# Nanobody substitutions at a strand surface of ribosomal protein L13

A glutamate lies at the heart of this site on the 50S ribosomal protein L13 of Cyanidiaceae, placing a negative charge among strands that also carry methionine, leucine, cysteine and arginine. The binder is a nanobody (VHH). All structures and outcomes here come from computation, and none from laboratory measurement.

Target sequence: MLINAKDEILGRLASRVVKTLLTQSVTCIEIVQANQIQVTGNKYKNKSYRRHSGRPGGMKIRYFYQIGGKRALEHAIKGMLPKGVKGRQLWRKIRIEA

Starting nanobody: QVQLVETGGGLVQAGGSLRLSCVASGGTSNIAIMGWFRQAPGKERDFVAGIEIRSGNTYYQDSVKGRFTISRDNAKNTVYLQMNSLKPEDTAVYYCKARVPDRARGGEAVSVWGRGTLVTVSS

Predicted complex (target, then binder):
């Protein structure tokens, strides 16, 4: 399954991808033009993205404008997938290209 | 072990045409998606066109719609990109890509890239 992310709304696309993976027997999903994805609402425009570097004081905070659409879409999909083995297996079916 | 080889690149004047070919070899029966990406100097690699092998559905970025056509032959091992009405901004290295599900590994899918073929469009 190929999906063009250009002009798609980030939260809606992420939900659609996860629903497809959970409800259909897809072999793979490729998402293209992910850095041209759109965000709406204060939740995504003001959302901070945290990353730990593994060192003391290594917590980092980033905003959507700093990480871009590809990384934001990855975070949204990962957050909606089942935790554990099932979620990791489903994640392996997804490739996101900028 | 799918391998991809692109051919058909070259120098062409604006308004001209080229046809790129991508020949797949190896375990090609498992290829789910094939497509073309391009990378202009100093820019990120960008999606151009894609085809879902089973359905035959095609996808294009807006800047190439109506000018470029992705297709496959009856053997299903070769994907073409017909590029018409070429513009200088189409100058890039064009890469073929395949998505290959690995059913033996629980459905993990891998990306395979070709070596690229240079397209130069002169004004």
């Amino acid at each position: 399954m190929l999906i063009n992310a250009k002009d798609e709304i980030l939260g809606r696309l992420a939900s659609r991808v996860v629903k497809t993976l959970l409800t259909q027997s897809v072999t793979c999903i490729e998402i293209v033009q992910a850095n041209q994805i759109q965000v709406t609402g204060n939740k995504y425009k003001n959302k901070s993205y945290r990353r730990h570097s593994g060192r003391p004081g290594g917590m980092k905070i980033r905003y959507f404008y700093q990480i871009g659409g590809k990384r934001a879409l990855e975070h949204a999909i990962k957050g909606m997938l089942p935790k554990g083995v099932k979620g990791r297996q489903l994640w392996r079916k997804i490739r996101i290209e900028a | 072990q799918v391998q991809l080889v692109e051919t058909g690149g070259g120098l062409v004047q604006a308004g001209g045409s080229l046809r790129l070919s991508c020949v797949a070899s190896g375990g090609t029966s498992n290829i789910a998606i094939m497509g073309w990406f391009r990378q202009a100097p100093g820019k990120e690699r960008d999606f151009v066109a894609g085809i879902e092998i089973r359905s035959g559905n095609t996808y294009y970025q807006d800047s190439v719609k109506g000018r470029f056509t992705i297709s496959r032959d009856n053997a299903k091992n070769t994907v073409y990109l017909q590029m018409n009405s070429l513009k200088p901004e189409d100058t890039a290295v064009y890469y073929c890509k395949a998505r290959v599900p690995d059913r033996a590994r629980g459905g993990e899918a891998v990306s395979v890239w070709g070596r690229g073929t240079l397209v130069t469009v002169s004004s």

Numbering is sequential along each chain and follows no antibody scheme. The glutamate, target Glu30, initially forms salt bridges with binder Lys97 and Arg99 in CDR3, the third binding loop. Binder Ile33, Glu52 and Tyr59 gather around target Leu2, while framework Phe37 and Phe47 cover target Val32. Each variant is compared with the baseline, the best design up to that point. Residues belong to the binder unless marked as the target's.

## G106V/G107S

Replacing both CDR3 glycines through G106V/G107S is predicted to destabilize the complex. Each originally grazes target Lys93; afterwards, Val106 has no lasting contact and Ser107 only brushes target Arg92. Nearby Ala109 loses its backbone hydrogen bond to that arginine, suggesting that the added side chains disturb the loop's path.

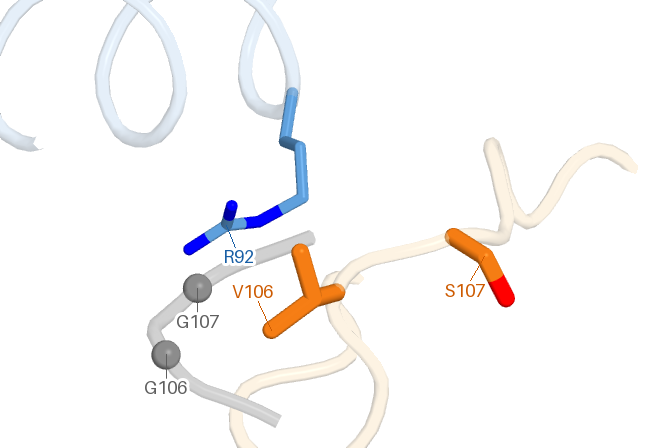
G106V/G107S near target Arg92, with the old binder laid onto the new pose, old residues in gray, new side chains in orange and the target in blue. Throughout, dashed lines are the polar contacts of just the one model drawn; the text counts only contacts that most of the models share.

## I33E/R103L

Predicted affinity is far lower with I33E/R103L. In the baseline, CDR1 Ile33 rests against target Met1 and Leu2, whereas CDR3 Arg103 has no regular partner. The variant cannot be placed reliably on the target. A carboxylate may suit this nonpolar patch poorly, especially near target Glu30, but its effect is not isolated.

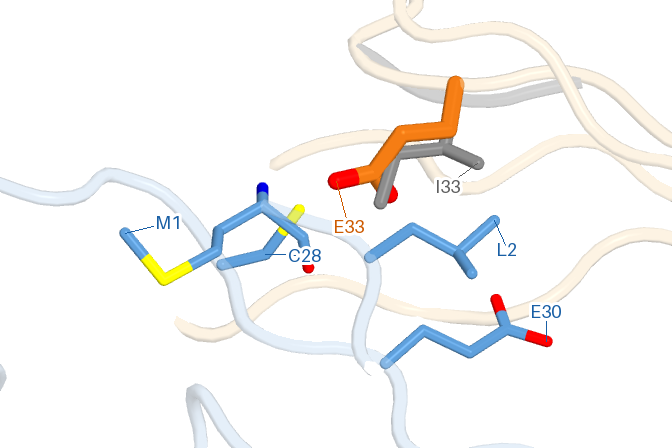
I33E, laid onto the earlier pose, beside target Met1, Leu2, Cys28 and Glu30.

## R103E/S111P

The CDR3 variant R103E/S111P is expected to be a much weaker binder, and its position on the target is uncertain. The old contacts explain little: of the two residues, only Ser111 reaches the target, lightly, at Arg95. Proline removes a backbone hydrogen-bond donor and restricts rotation, so it may distort the end of the loop.

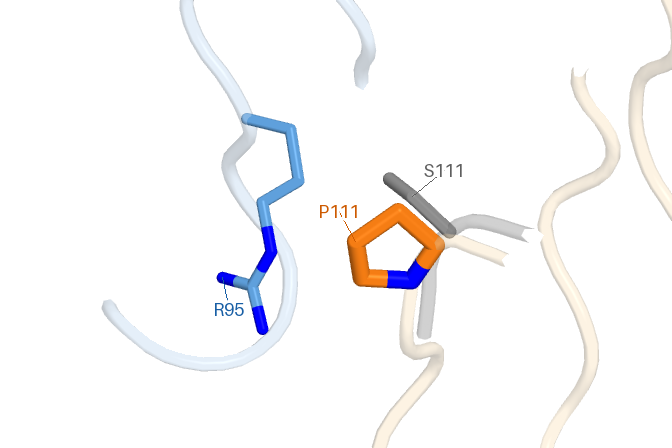
S111P beside target Arg95.

## K97L/P101L/G107Q

Together, the CDR3 substitutions K97L/P101L/G107Q are predicted to destabilize the complex severely. Lys97 originally pairs with target Glu30 and Glu97, and Pro101 lies against target Thr27 and Cys28. No dependable arrangement emerges for the variant. Leucine cannot form the lysine's salt bridges, but altered shape at positions 101 and 107 could matter as much.

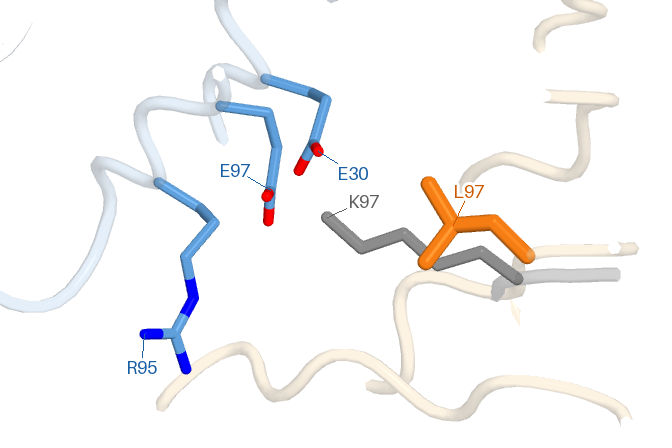
K97L with target Glu30, Arg95 and Glu97.

## R99T/A109P

R99T/A109P, also in CDR3, leaves predicted affinity about the same and is not retained. Thr99 replaces the arginine's salt bridge to target Glu30 with a hydrogen bond. Pro109 gives up the backbone bond to target Arg92 but nestles against target Cys28, Lys93 and Arg95, while Ser111 gains a hydrogen bond to the last of these. Gains and losses appear to balance.

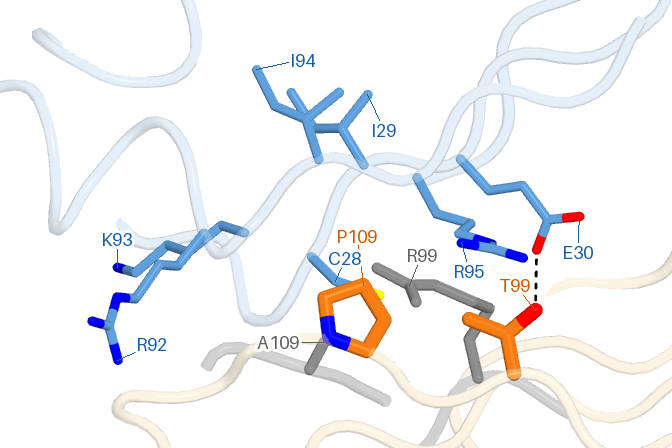
R99T/A109P with target Cys28, Glu30, Arg92, Lys93 and Arg95.

## I33N/Y59P/P101I

With I33N/Y59P/P101I, spread across all three loops, predicted stability is essentially unchanged, and the starting design remains the baseline. Asn33 leaves target Met1, stays against target Leu2 and hydrogen bonds to target Glu30. Pro59 and Ile101 keep their predecessors' partners. The neutral amide's new bond may help offset the loss of the Arg99 salt bridge and the Ala109 backbone bond.

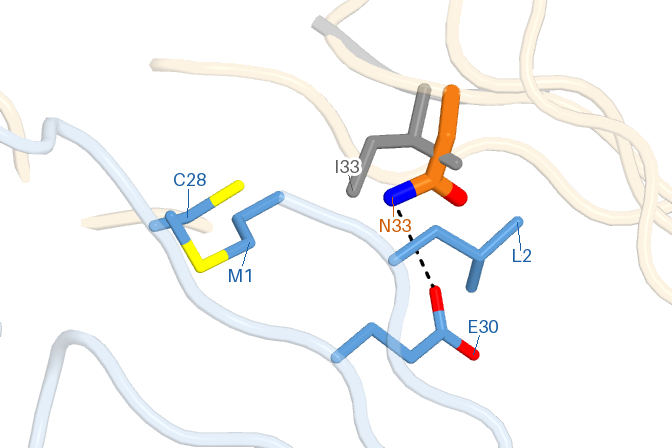
I33N among target Met1, Leu2, Cys28 and Glu30.

## A32R/P101T

A32R/P101T is predicted to stabilize the complex and becomes the baseline. In CDR1, Ala32 only skims target Thr27 and Cys28, whereas the longer Arg32 lies against the cysteine. In CDR3, Thr101 keeps contact with target Thr27 alone. Arg99 loses its salt bridge to target Glu30. The extra reach at position 32 may help, although neither substitution is tested separately.

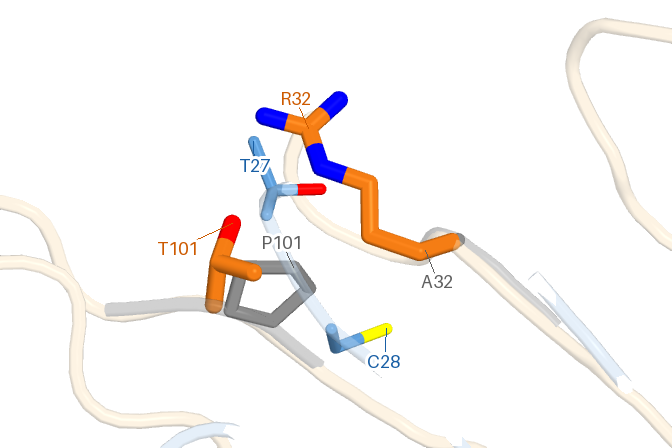
A32R/P101T beside target Thr27 and Cys28.

## I33Y/E108W

Introducing I33Y/E108W lowers predicted affinity sharply, leaving no trustworthy model of the complex. Baseline Ile33 fits against target Met1, Leu2 and Cys28, and CDR3 Glu108 lies along target Arg92. Either aromatic ring might crowd its surroundings, and tryptophan also removes a negative charge beside a basic stretch of the target.

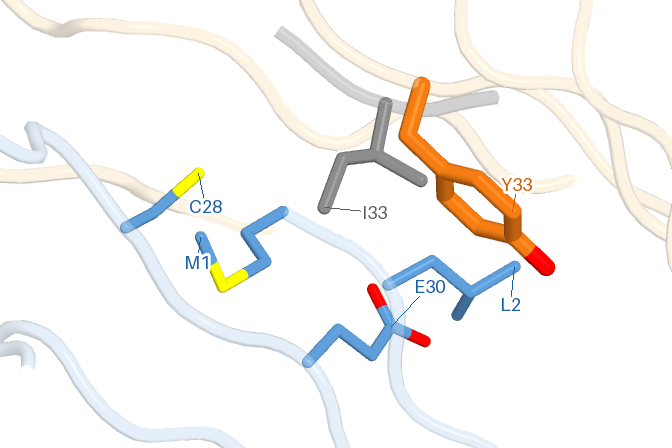
I33Y with target Met1, Leu2, Cys28 and Glu30.

## I33V/T101I

A weaker binder is expected from I33V/T101I. Valine, one carbon smaller than isoleucine, retains target Leu2 but no longer reaches target Met1 or Cys28. Ile101 meets target Thr27 as threonine does, and Ala109 gains contact with target Cys28. Thinner packing at position 33 is a plausible cause, though position 101 may contribute.

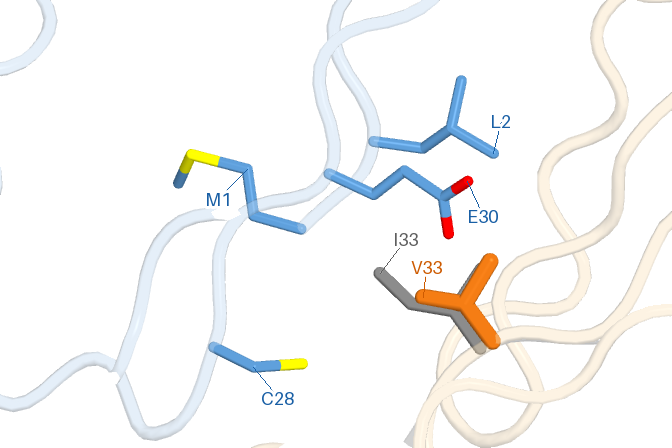
I33V near target Met1, Leu2, Cys28 and Glu30.

## G50Q/R99I

G50Q/R99I makes little difference to predicted affinity and is set aside. In CDR2, Gln50 turns a glancing contact with target Leu2 into a close one and hydrogen bonds to target Glu30. Ile99 spans target Cys28, Glu30 and Arg95, and Glu108 gains a salt bridge to that arginine. However, Ile33 and Glu52 both lose target Met1, perhaps cancelling these gains.

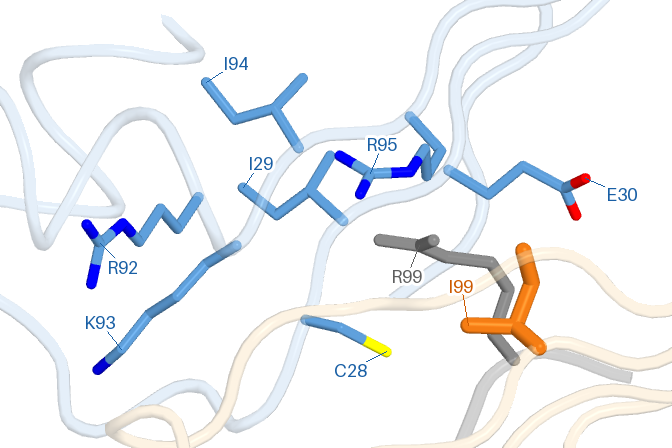
R99I with target residues including Cys28, Glu30 and Arg95.

## G50A/A109K

The pair G50A/A109K is predicted to destabilize the complex greatly. Gly50 originally sits just within reach of target Leu2, and Ala109 bonds backbone to backbone with target Arg92. The variant's contacts cannot be assigned with confidence. Because position 50 accommodates the larger glutamine, suspicion falls more on Lys109, which target Arg92 and Lys93 could repel.

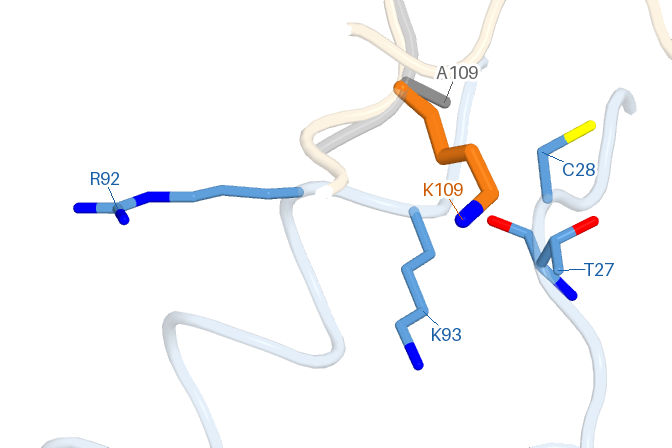
A109K, laid onto the earlier pose, with target Thr27, Cys28, Arg92 and Lys93.

## T101V/R103E

Predicted affinity is higher with T101V/R103E, and both substitutions join the baseline. Val101, similar in shape to threonine but nonpolar, stays against target Thr27. Position 103 still lacks a persistent partner. Elsewhere, Arg32 gains a hydrogen bond to target Thr27 and Ala109 reaches target Cys28, so the loops may settle more favorably. The presence of Glu103 here points to proline as the likelier problem in R103E/S111P.

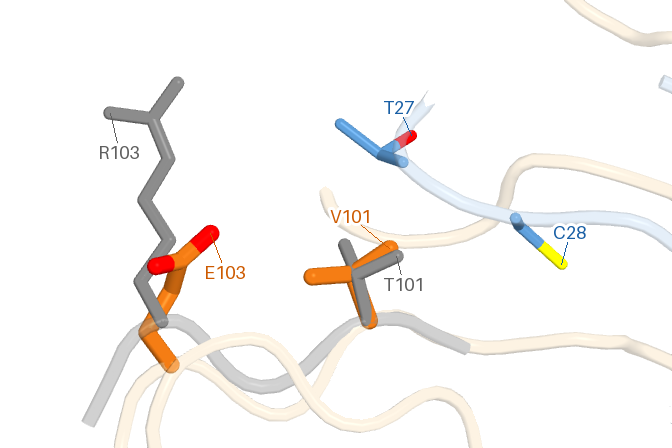
T101V/R103E with target Thr27 and Cys28.

## K97S/E108S

The K97S/E108S variant is expected to bind about as well as the baseline and is not carried forward. Ser97 loses the lysine's salt bridges to target Glu30 and Glu97, but Arg99 now pairs with both, apparently compensating. Ser108 maintains contact with target Arg92, while Tyr59 loses a hydrogen bond to the backbone of target Leu2.

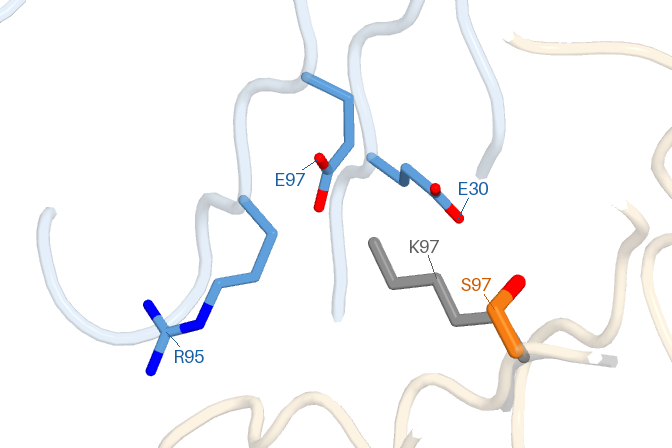
K97S beside target Glu30, Arg95 and Glu97.

## I33M/Y59K/A109G

I33M/Y59K/A109G lowers predicted affinity. Met33 keeps target Leu2 but exchanges target Met1 for Cys28 and Glu30. Lys59 also stays against target Leu2, without the tyrosine's hydrogen bond. Gly109 loses alanine's packing with target Cys28 and Lys93 and its backbone bond to target Arg92. The cost may therefore be spread across the three loops.

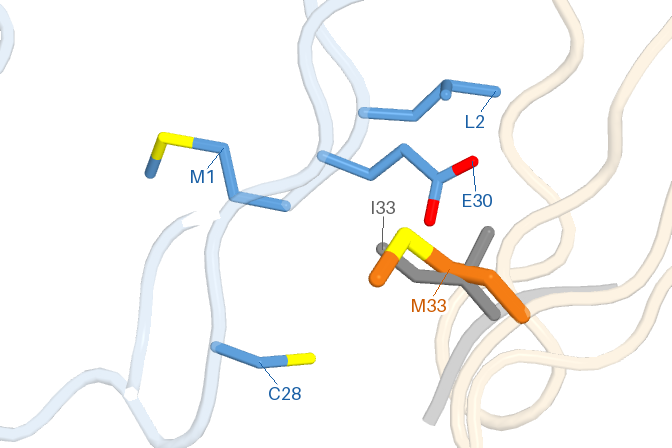
I33M among target Met1, Leu2, Cys28 and Glu30.

## I33F/E52D

A far weaker binder is predicted for I33F/E52D. Phe33 meets target Leu2 and Glu30 but leaves target Met1. In CDR2, Glu52 originally contacts target Met1 and Leu2 and hydrogen bonds to the leucine's backbone; the shorter Asp52 scarcely reaches either. Since charge is preserved, length may be what matters at position 52, though the phenyl ring could share responsibility.

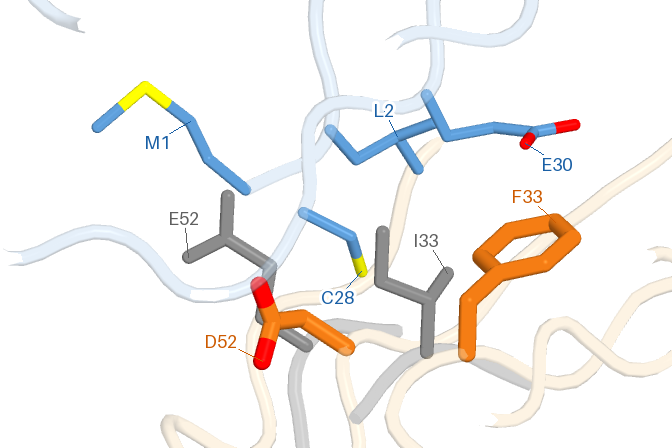
I33F/E52D with target Met1, Leu2, Cys28 and Glu30.

## R32F/G50I

R32F/G50I is predicted to destabilize the complex substantially, and the binding geometry is unresolved. Phenylalanine cannot reproduce the side-chain hydrogen bonding of Arg32, whose partner is target Thr27. Isoleucine, branched close to the backbone, may also fit beside target Leu2 less easily than glycine or flexible glutamine.

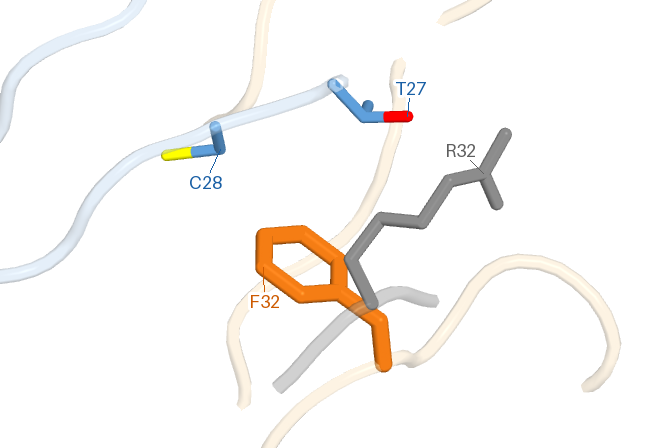
R32F beside target Thr27 and Cys28.

## I53L/Y59H/R99L

The combination I53L/Y59H/R99L is expected to be a stronger binder and becomes the baseline. The substituted positions keep their partners: His59 contacts target Leu2 and bonds to its backbone, Leu99 spans target Cys28, Glu30 and Arg95, and CDR2 position 53 stays off the interface. These contacts alone do not explain the gain. Reduced repulsion might, since position 99 loses its positive charge and Lys97 is no longer close to target Arg95.

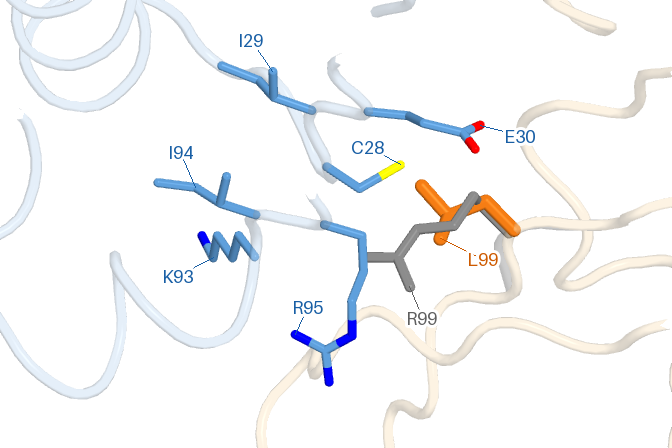
R99L with target residues including Cys28, Glu30 and Arg95.

## M34T/V100L

Predicted affinity holds roughly level with M34T/V100L, and the baseline stands. Neither position, in CDR1 and CDR3 respectively, engages the target consistently before or after substitution. Lys97 adds packing against target Glu97 without evident benefit.

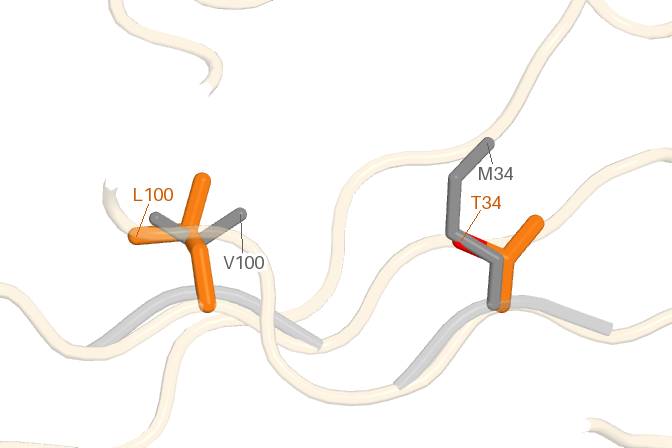
M34T/V100L, with no target residue close enough to be drawn.

## R105S/G107N

No appreciable change in stability is predicted for R105S/G107N, which is not adopted. In CDR3, Ser105 gains a backbone hydrogen bond with target Arg92, while Asn107, like glycine, makes only fleeting contacts. Val101 loses target Thr27, possibly offsetting the new bond.

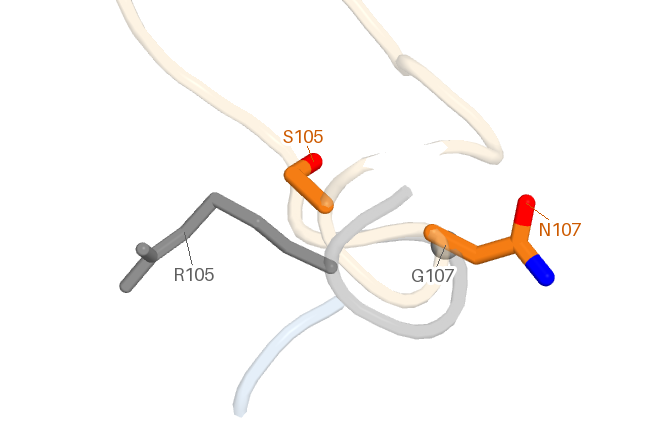
R105S/G107N, shown without target residues.

## The resulting design and what the site favors

The best design is the I53L/Y59H/R99L variant, which differs from the start by A32R/I53L/Y59H/R99L/P101V/R103E. Its interface is modelled with confidence, and its predicted affinity is far higher than that of the starting nanobody.

Final sequence: QVQLVETGGGLVQAGGSLRLSCVASGGTSNIRIMGWFRQAPGKERDFVAGIELRSGNTHYQDSVKGRFTISRDNAKNTVYLQMNSLKPEDTAVYYCKALVVDEARGGEAVSVWGRGTLVTVSS

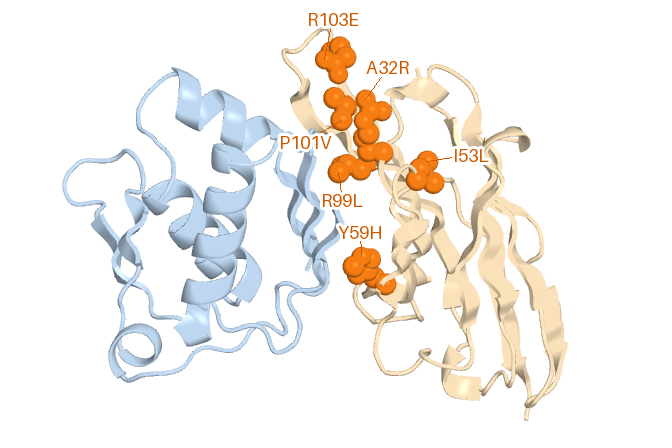
The whole final complex, with the target pale blue, the binder pale orange and side chains that differ from the start as orange spheres.

Because substitutions are always grouped, preferences at single positions are inferences. The predictions favor close coverage of target Met1 and Leu2 by a medium-sized nonpolar Ile33, with Glu52 and a hydrogen-bonding ring at position 59 engaging the leucine's backbone. Framework Phe37 and Phe47 extend the packing, and Asp62 pairs with target Lys6.

Around target Thr27 and Cys28, the favored combination is a long hydrogen-bond donor at position 32 and a compact valine at 101. Target Glu30 and Glu97 appear to want a positive partner, which either Lys97 or Arg99 can supply. With lysine present, nonpolar leucine suits position 99. Along the basic stretch of target Arg92, Lys93 and Arg95, Ala109 provides packing and backbone hydrogen bonds, while position 108 accepts glutamate or serine.

The predictions argue against acidic or aromatic residues at position 33, shortening Glu52, lysine or glycine at 109, and proline at 111. Overall, they favor snug packing and backbone hydrogen bonds, with positive charge directed toward the target's glutamates and away from its basic stretch.